# Side-chain changes in a nanobody against a phage T4 protein

The target was the uncharacterized 14.6 kDa protein in the mobD-ri intergenic region of Enterobacteria phage T4.

Target sequence: MKFSDFSQSGKPSKADEYLGLLMAAQAYFHSAHFETKSYARHKAYDFIFSELPDLIDKFGEQYLGYSGRKYTPSIPDASKLPTDTIKMIDRILDQSNSIYKEMPPAIQSTIDDITGMFYQSKYLLSLE

Starting nanobody, numbered sequentially: EVQLVESGGGVVQPGRSLRLSCAASGFTFRYFFMHWVRQAPGKGLEWIGNIPYKATANYNPSLKSLVTISRDDSTNTLYLQMNSLRAEDTAIYYCARAGPGPPVEGTEGLAYWGKGTLVTVSS

Computed backbone of the complex, before any changes:
């Protein structure tokens, strides 16, 4: 067979890409935390990178357990991430939305927590 | 599963104060705006306000001087303080949370509701 190939094992799923984006976000927002001169933004970025590890681990373990797939690394290069932290959040929210309907309720609940955290964070970043 | 349980309602005399509580479970409380809504007998829903994590509450302008919303993120509890109560404050008071999406101000988009707690202001 010419495609048996399905190399699903060689190509990241949308969930692998979402995990990769979230893992890149840890370093991204930690860097933003050091770079900002705004105390309010400093605290908001701290909230984001401090909450992400548990959310990533929960989503990833639930998805891999549900799907039976192996994780295929797909962490984006830092040079390809938006420089504006709000645009970065919006990219993450867009990817959350793109995978949501395909997930069972338990994983949708975890995505709701991820998106809730990021919407809360956008609000905190709008404050002085 | 998301659960919201209000408490602290009852019969109070006009001019008195009352504090309502809402115990939340089944979601990560600090990630969400929390809302209070009320419904007087035979009336529509009236949005009271919401409160984000570690920031000041937002209020329905018509109620702003009458109520204070607070939250305790260590106990997953939302509070509504009401002062100088009047007969027209008689209502069922609901704790609510929105579905996924941007923050909302109003009752549209509130997806999770408690059963409510009745406050009756009566001489």
């Amino acid at each position: 067979m010419k495609f048996s190939d399905f190399s699903q094992s060689g190509k990241p799923s949308k969930a692998d890409e979402y995990l990769g984006l979230l893992m890149a976000a840890q370093a991204y927002f930690h860097s933003a935390h050091f770079e900002t001169k705004s105390y309010a933004r400093h605290k908001a970025y701290d909230f984001i990178f401090s909450e992400l590890p548990d959310l990533i681990d929960k989503f990833g373990e639930q998805y891999l357990g549900y799907s039976g797939r192996k994780y295929t690394p797909s962490i984006p290069d830092a040079s390809k991430l938006p420089t504006d932290t709000i645009k970065m959040i919006d990219r993450i929210l867009d990817q959350s939305n793109s995978i949501y309907k395909e997930m069972p309720p338990a994983i949708q609940s975890t995505i709701d927590d991820i998106t809730g955290m990021f919407y809360q964070s956008k609000y905190l970043l709008s404050l002085e | 599963e998301v659960q919201l349980v209000e408490s602290g309602g009852g019969v109070v005399q006009p001019g008195r104060s009352l504090r309502l509580s809402c115990a939340a479970s089944g979601f990560t409380f600090r990630y969400f705006f929390m809302h209070w809504v009320r419904q007087a007998p035979g009336k529509g829903l009236e949005w009271i306000g919401n409160i984000p994590y570690k920031a000041t509450a937002n209020y329905n302008p018509s109620l702003k001087s009458l109520v204070t919303i607070s939250r305790d993120d260590s106990t997953n509890t939302l509070y509504l303080q009401m002062n100088s109560l009047r007969a027209e404050d008689t209502a069922i008071y609901y704790c609510a949370r929105a579905g996924p999406g941007p923050p909302v101000e109003g009752t549209e988009g509130l997806a999770y509701w408690g059963k409510g707690t009745l406050v009756t202001v009566s001489s």

Nothing was measured: all structures and effects on binding were predicted by a model.

## Candidate 1: Y53G, G101E and P102F

In the binder's CDR2, Y53 lay against target F47 and Q120. In CDR3, G101 grazed target Y119 and P102 rested on it. Changing all three greatly reduced predicted binding, so the starting design remained the template.

G53 made a backbone hydrogen bond to target Q120 and E101 met Y119, but F102 found no lasting partner. Losing the tyrosine and proline packing probably outweighed these and other new contacts.

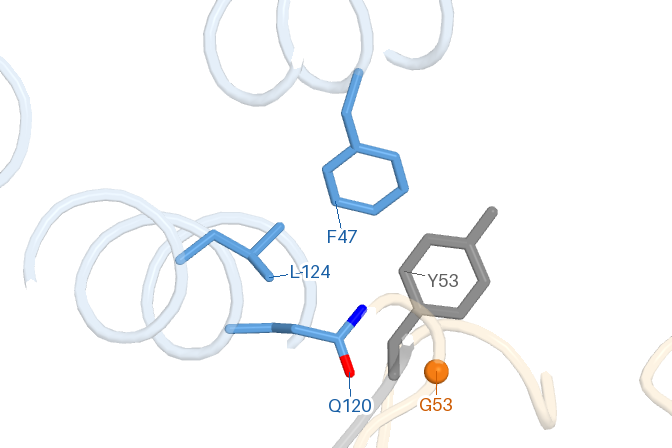
Y53G near target F47, Q120 and L124, with the old side chain gray, the new one orange and target residues blue. Each close-up shows one of several predicted models, with close polar atoms joined by dashes; some don't hold up in repeat predictions, and the text doesn't count them.

## Candidate 2: Y31K

Binder Y31, in CDR1, nestled among target F47, E51, L55, D113, G116 and M117 and hydrogen-bonded to E51. Lysine here was far inferior by the score and was dropped.

The binder could no longer be placed reliably. Despite the nearby acids, this partly hydrophobic patch seemed to need a broad ring more than a positive charge.

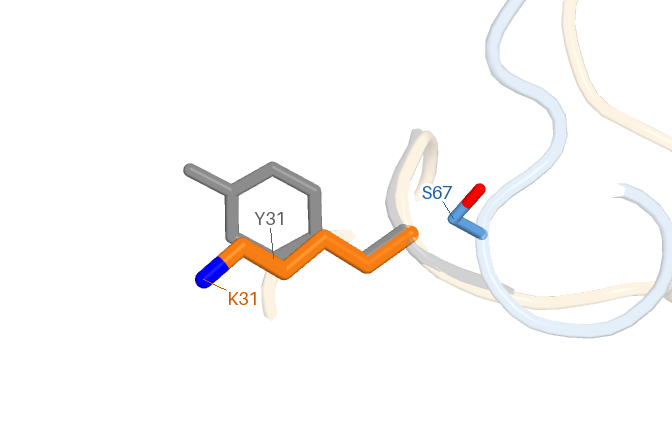
Y31K with target S67, the old binder overlaid on the new pose.

## Candidate 3: G99L and A111P

Neither G99 nor A111, both in CDR3, had a stable contact with the target. Predicted affinity increased slightly, and this candidate became the template.

The new residues also stayed off the target, but binder P100 now leaned on target D112 and T115. One or both changes may have restricted the loop to a more suitable shape.

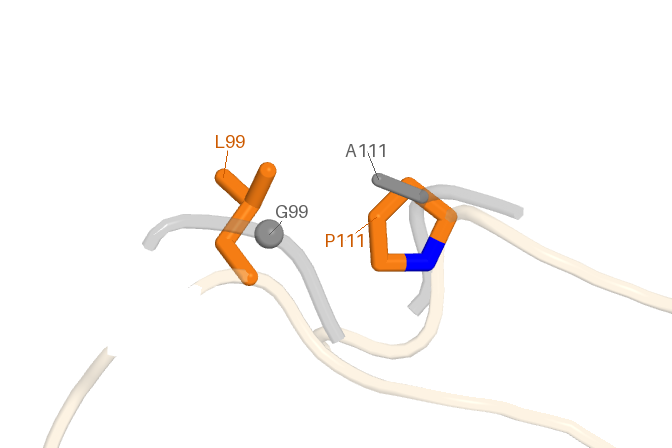
G99L and A111P, with no target residue near enough to draw.

## Candidate 4: F32H, P102Y and V104G

F32 in CDR1 covered target G116, while in CDR3, P102 met target Y119 and V104 had no regular partner. The changes were predicted to destabilize the complex severely and were discarded.

No dependable binding geometry emerged. A more polar ring over target G116 or a looser CDR3 could have been responsible.

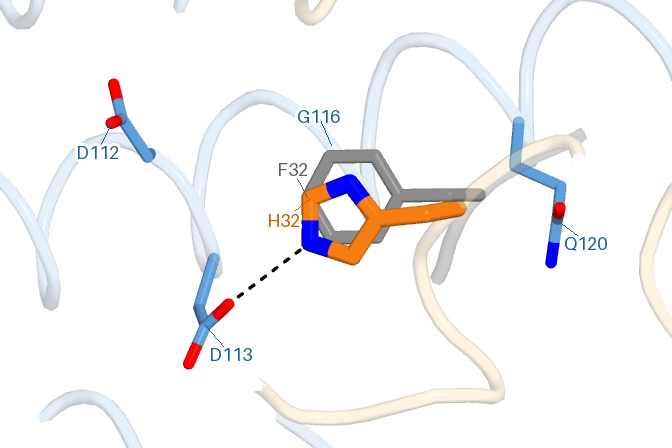
F32H beside target D112, D113, G116 and Q120.

## Candidate 5: F32Y, L99G and P102G

Binder F32 and P102 sat on target G116 and Y119, respectively, while L99 made no lasting contact. Predicted affinity was much lower, and the template stood.

Y32 hydrogen-bonded to the target's D113 side chain and the backbone of D112 and D113. However, G102 lost target Y119, and binder K54 approached the similarly charged target K43. Lost packing, repulsion and two flexible glycines plausibly cost more than the hydrogen bonds returned.

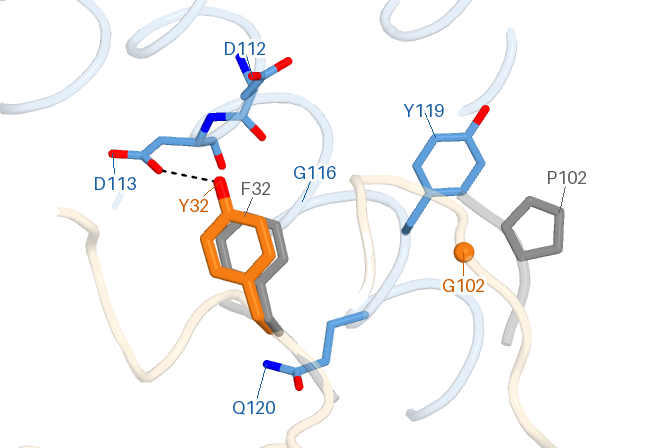
F32Y and P102G with target D112, D113, G116 and Y119.

## Candidate 6: F32Y and P103L

The same change over target G116 was paired with one at CDR3's P103, which touched target Y123. Predicted binding was essentially unchanged, and neither was kept.

Y32 hydrogen-bonded to target D113, and L103 maintained the Y123 contact. New hydrogen bonds may gain little when they replace bonds to water. Tolerance of Y32 here also pointed to the glycines as the previous candidate's likelier problem.

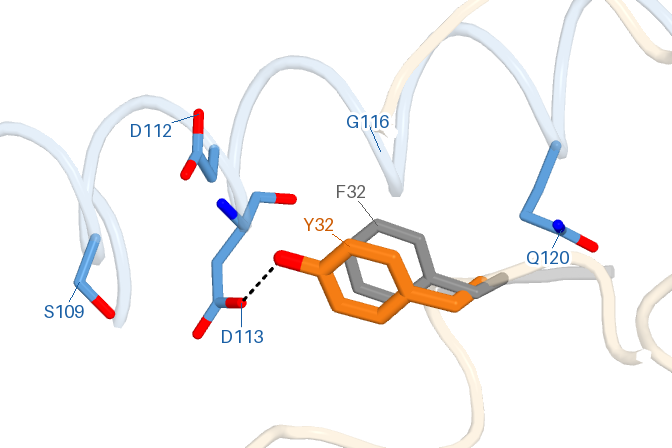
F32Y near target D112, D113 and G116.

## Candidate 7: T28K and G101V

T28 in CDR1 hydrogen-bonded to target D113, and G101 in CDR3 brushed target Y119. Predicted affinity decreased sharply, leaving the template in place.

The binder's position became uncertain. Lysine may have been too long to replace threonine's hydrogen bond, or valine may have disfavored a turn that glycine allowed.

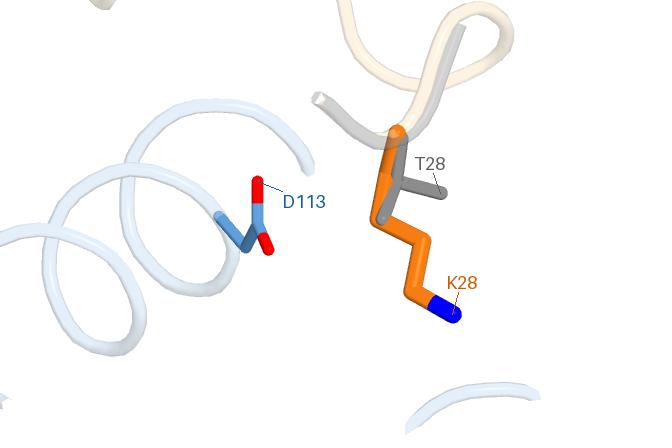
T28K beside target D113.

## Candidate 8: N58H

N58 in CDR2 made only glancing contact with target Y123. With histidine, predicted affinity stayed about level, and the change was not adopted.

H58 both pressed against that tyrosine and hydrogen-bonded to it. The contacts did not explain why this brought no gain.

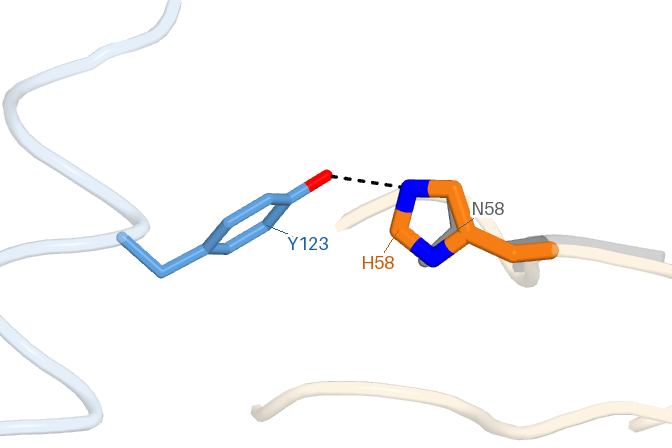
N58H beside target Y123.

## Candidate 9: R30H and P100R

R30 in CDR1 lay along target E51 and formed a salt bridge with it, while P100 in CDR3 touched target D112 and T115. By the score, this candidate was far inferior, and it was set aside.

The modelled arrangement was unreliable. Histidine, shorter and mostly neutral, probably could not sustain the salt bridge, though removing the proline may also have mattered.

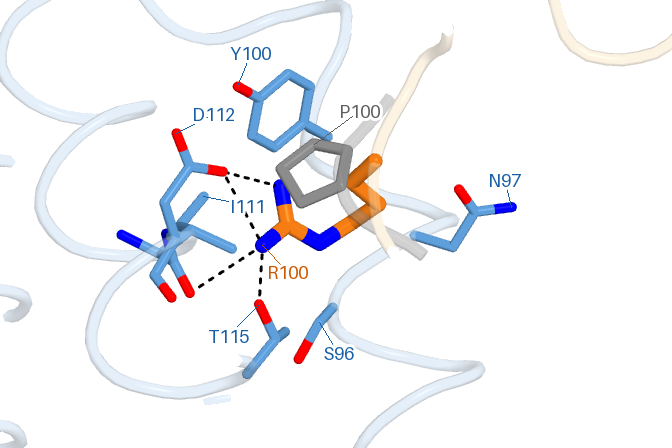
P100R with target residues including Y100, D112 and T115, the old binder overlaid on the new pose.

## Candidate 10: Y53F

This change removed the hydroxyl from the CDR2 ring that contacted target F47 and Q120. Predicted binding was about the same, so the template retained tyrosine.

F53 preserved both contacts and made a backbone hydrogen bond to target Q120, suggesting that the hydroxyl was dispensable.

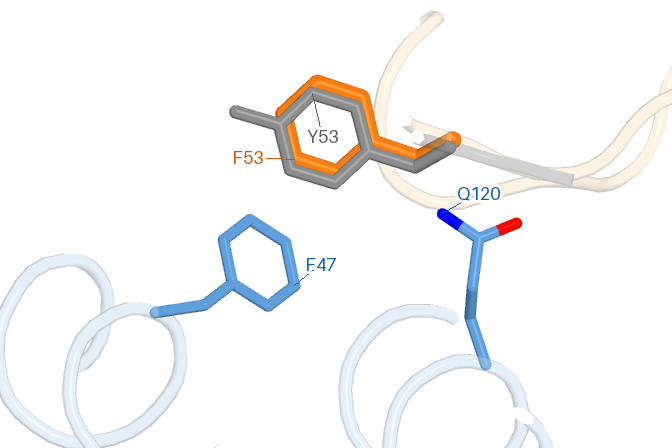
Y53F with target F47 and Q120.

## Candidate 11: Y31F, N58H and E105I

Binder Y31 occupied the patch around target F47, L55 and M117 and hydrogen-bonded to E51. Binder N58 skimmed target Y123, and E105 in CDR3 had no persistent contact. Together the changes were predicted to stabilize the complex, and all entered the template.

F31 kept the packing without the hydrogen bond, H58 again engaged target Y123, and I105 stayed off the target. Since N58H alone had been neutral, the gain plausibly involved Y31F, E105I or the combination.

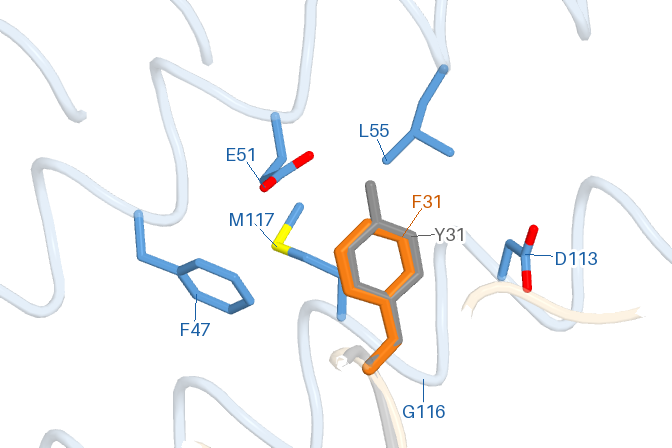
Y31F among target F47, E51, L55, D113, G116 and M117.

## Candidate 12: F27Q, F33W and A55I

In CDR1, F27 grazed target D113 and F33 rested against target Q120 and Y123. A55 in CDR2 lightly touched target Y123, L124 and L127. Predicted binding was greatly reduced, and the changes were rejected.

The prediction settled on no trustworthy placement. Tryptophan and isoleucine may have crowded the target helix, or glutamine may have weakened CDR1's internal packing.

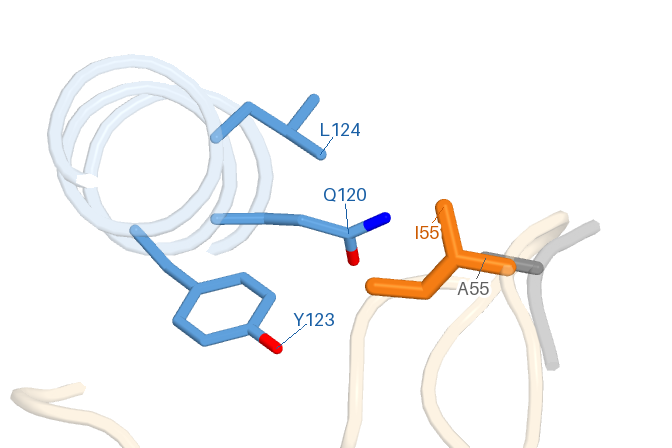
A55I with target Q120, Y123 and L124, the old binder overlaid on the new pose.

## Candidate 13: P111V

P111, introduced earlier in CDR3, had no consistent target contact. Predicted affinity was higher with valine, which joined the template.

V111 did not engage the target either, but binder P103 regained packing against target Y123, seen in an earlier template. The benefit was probably indirect, through loop shape.

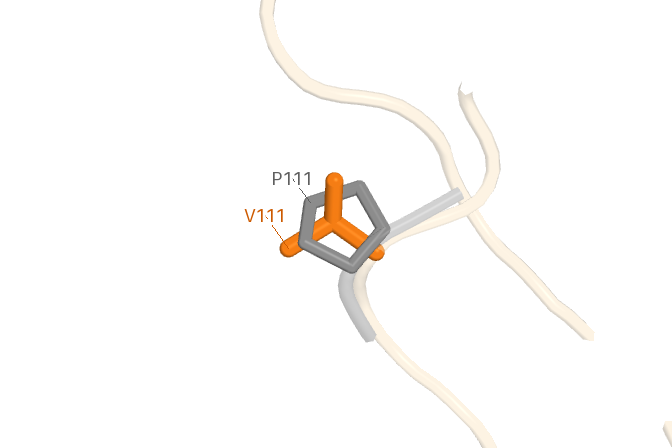
P111V, with no target residue near enough to draw.

## Candidate 14: F31Y

Binder F31 contacted target F47, E51, L55, D113, G116 and M117. Restoring tyrosine probably lowered predicted affinity, so phenylalanine stayed.

Y31 kept those contacts and recovered its hydrogen bond to target E51. That bond may not have repaid the cost of stripping water from the hydroxyl, which tentatively supported a role for Y31F in the earlier gain.

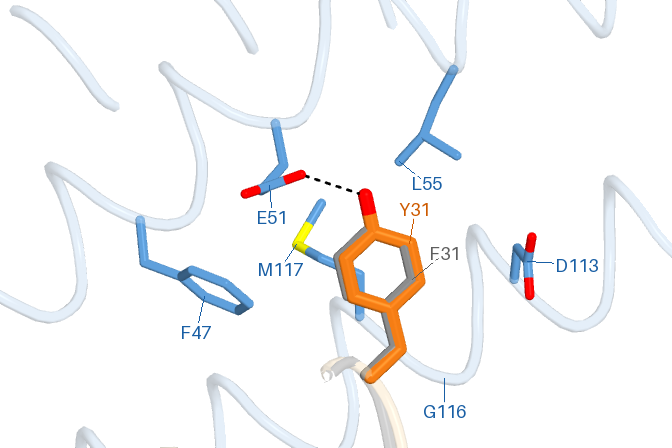
F31Y among target F47, E51, L55, D113, G116 and M117.

## The resulting design

Candidate 13 was the best overall, far superior to the start by the score, with a confidently predicted interface. It carried Y31F, N58H, G99L, E105I and A111V.

Final sequence: EVQLVESGGGVVQPGRSLRLSCAASGFTFRFFFMHWVRQAPGKGLEWIGNIPYKATAHYNPSLKSLVTISRDDSTNTLYLQMNSLRAEDTAIYYCARALPGPPVIGTEGLVYWGKGTLVTVSS

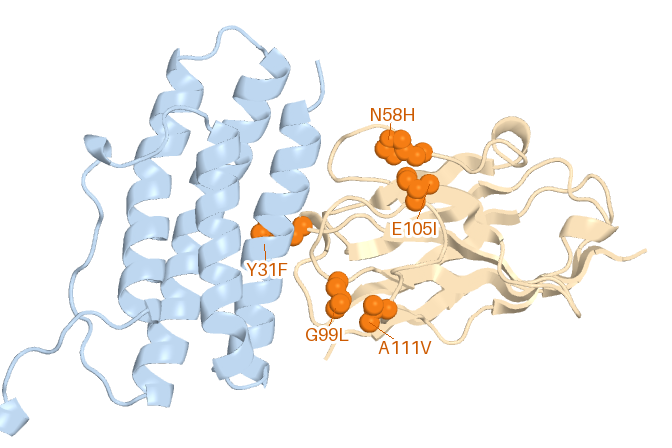
The whole final complex, with the target pale blue, the binder pale orange and side chains differing from the start as orange spheres.

## What this target wanted

The predictions favored an aromatic ring at binder position 31, probably phenylalanine over tyrosine, against the helical surface around target F47, L55 and M117. Nearby, the favored designs kept a short hydrogen-bonding T28 for target D113 and a positive R30 for target E51.

Rings supplied the remaining packing: binder F32 on target G116, tyrosine or phenylalanine at 53 on target F47 and Q120, and binder F33, P52, H58 and P103 around target Y123. Binder P100 met target D112 and T115, and binder P102 met target Y119. Away from the interface, valine was preferred to proline at 111.

The predictions argued most directly against lysine at 31. They also disfavored combinations that replaced binder T28, R30, P100 or P102, added glycines, or enlarged positions 33 and 55, although those effects were not isolated. Extra hydrogen bonds alone did not reliably improve predicted binding.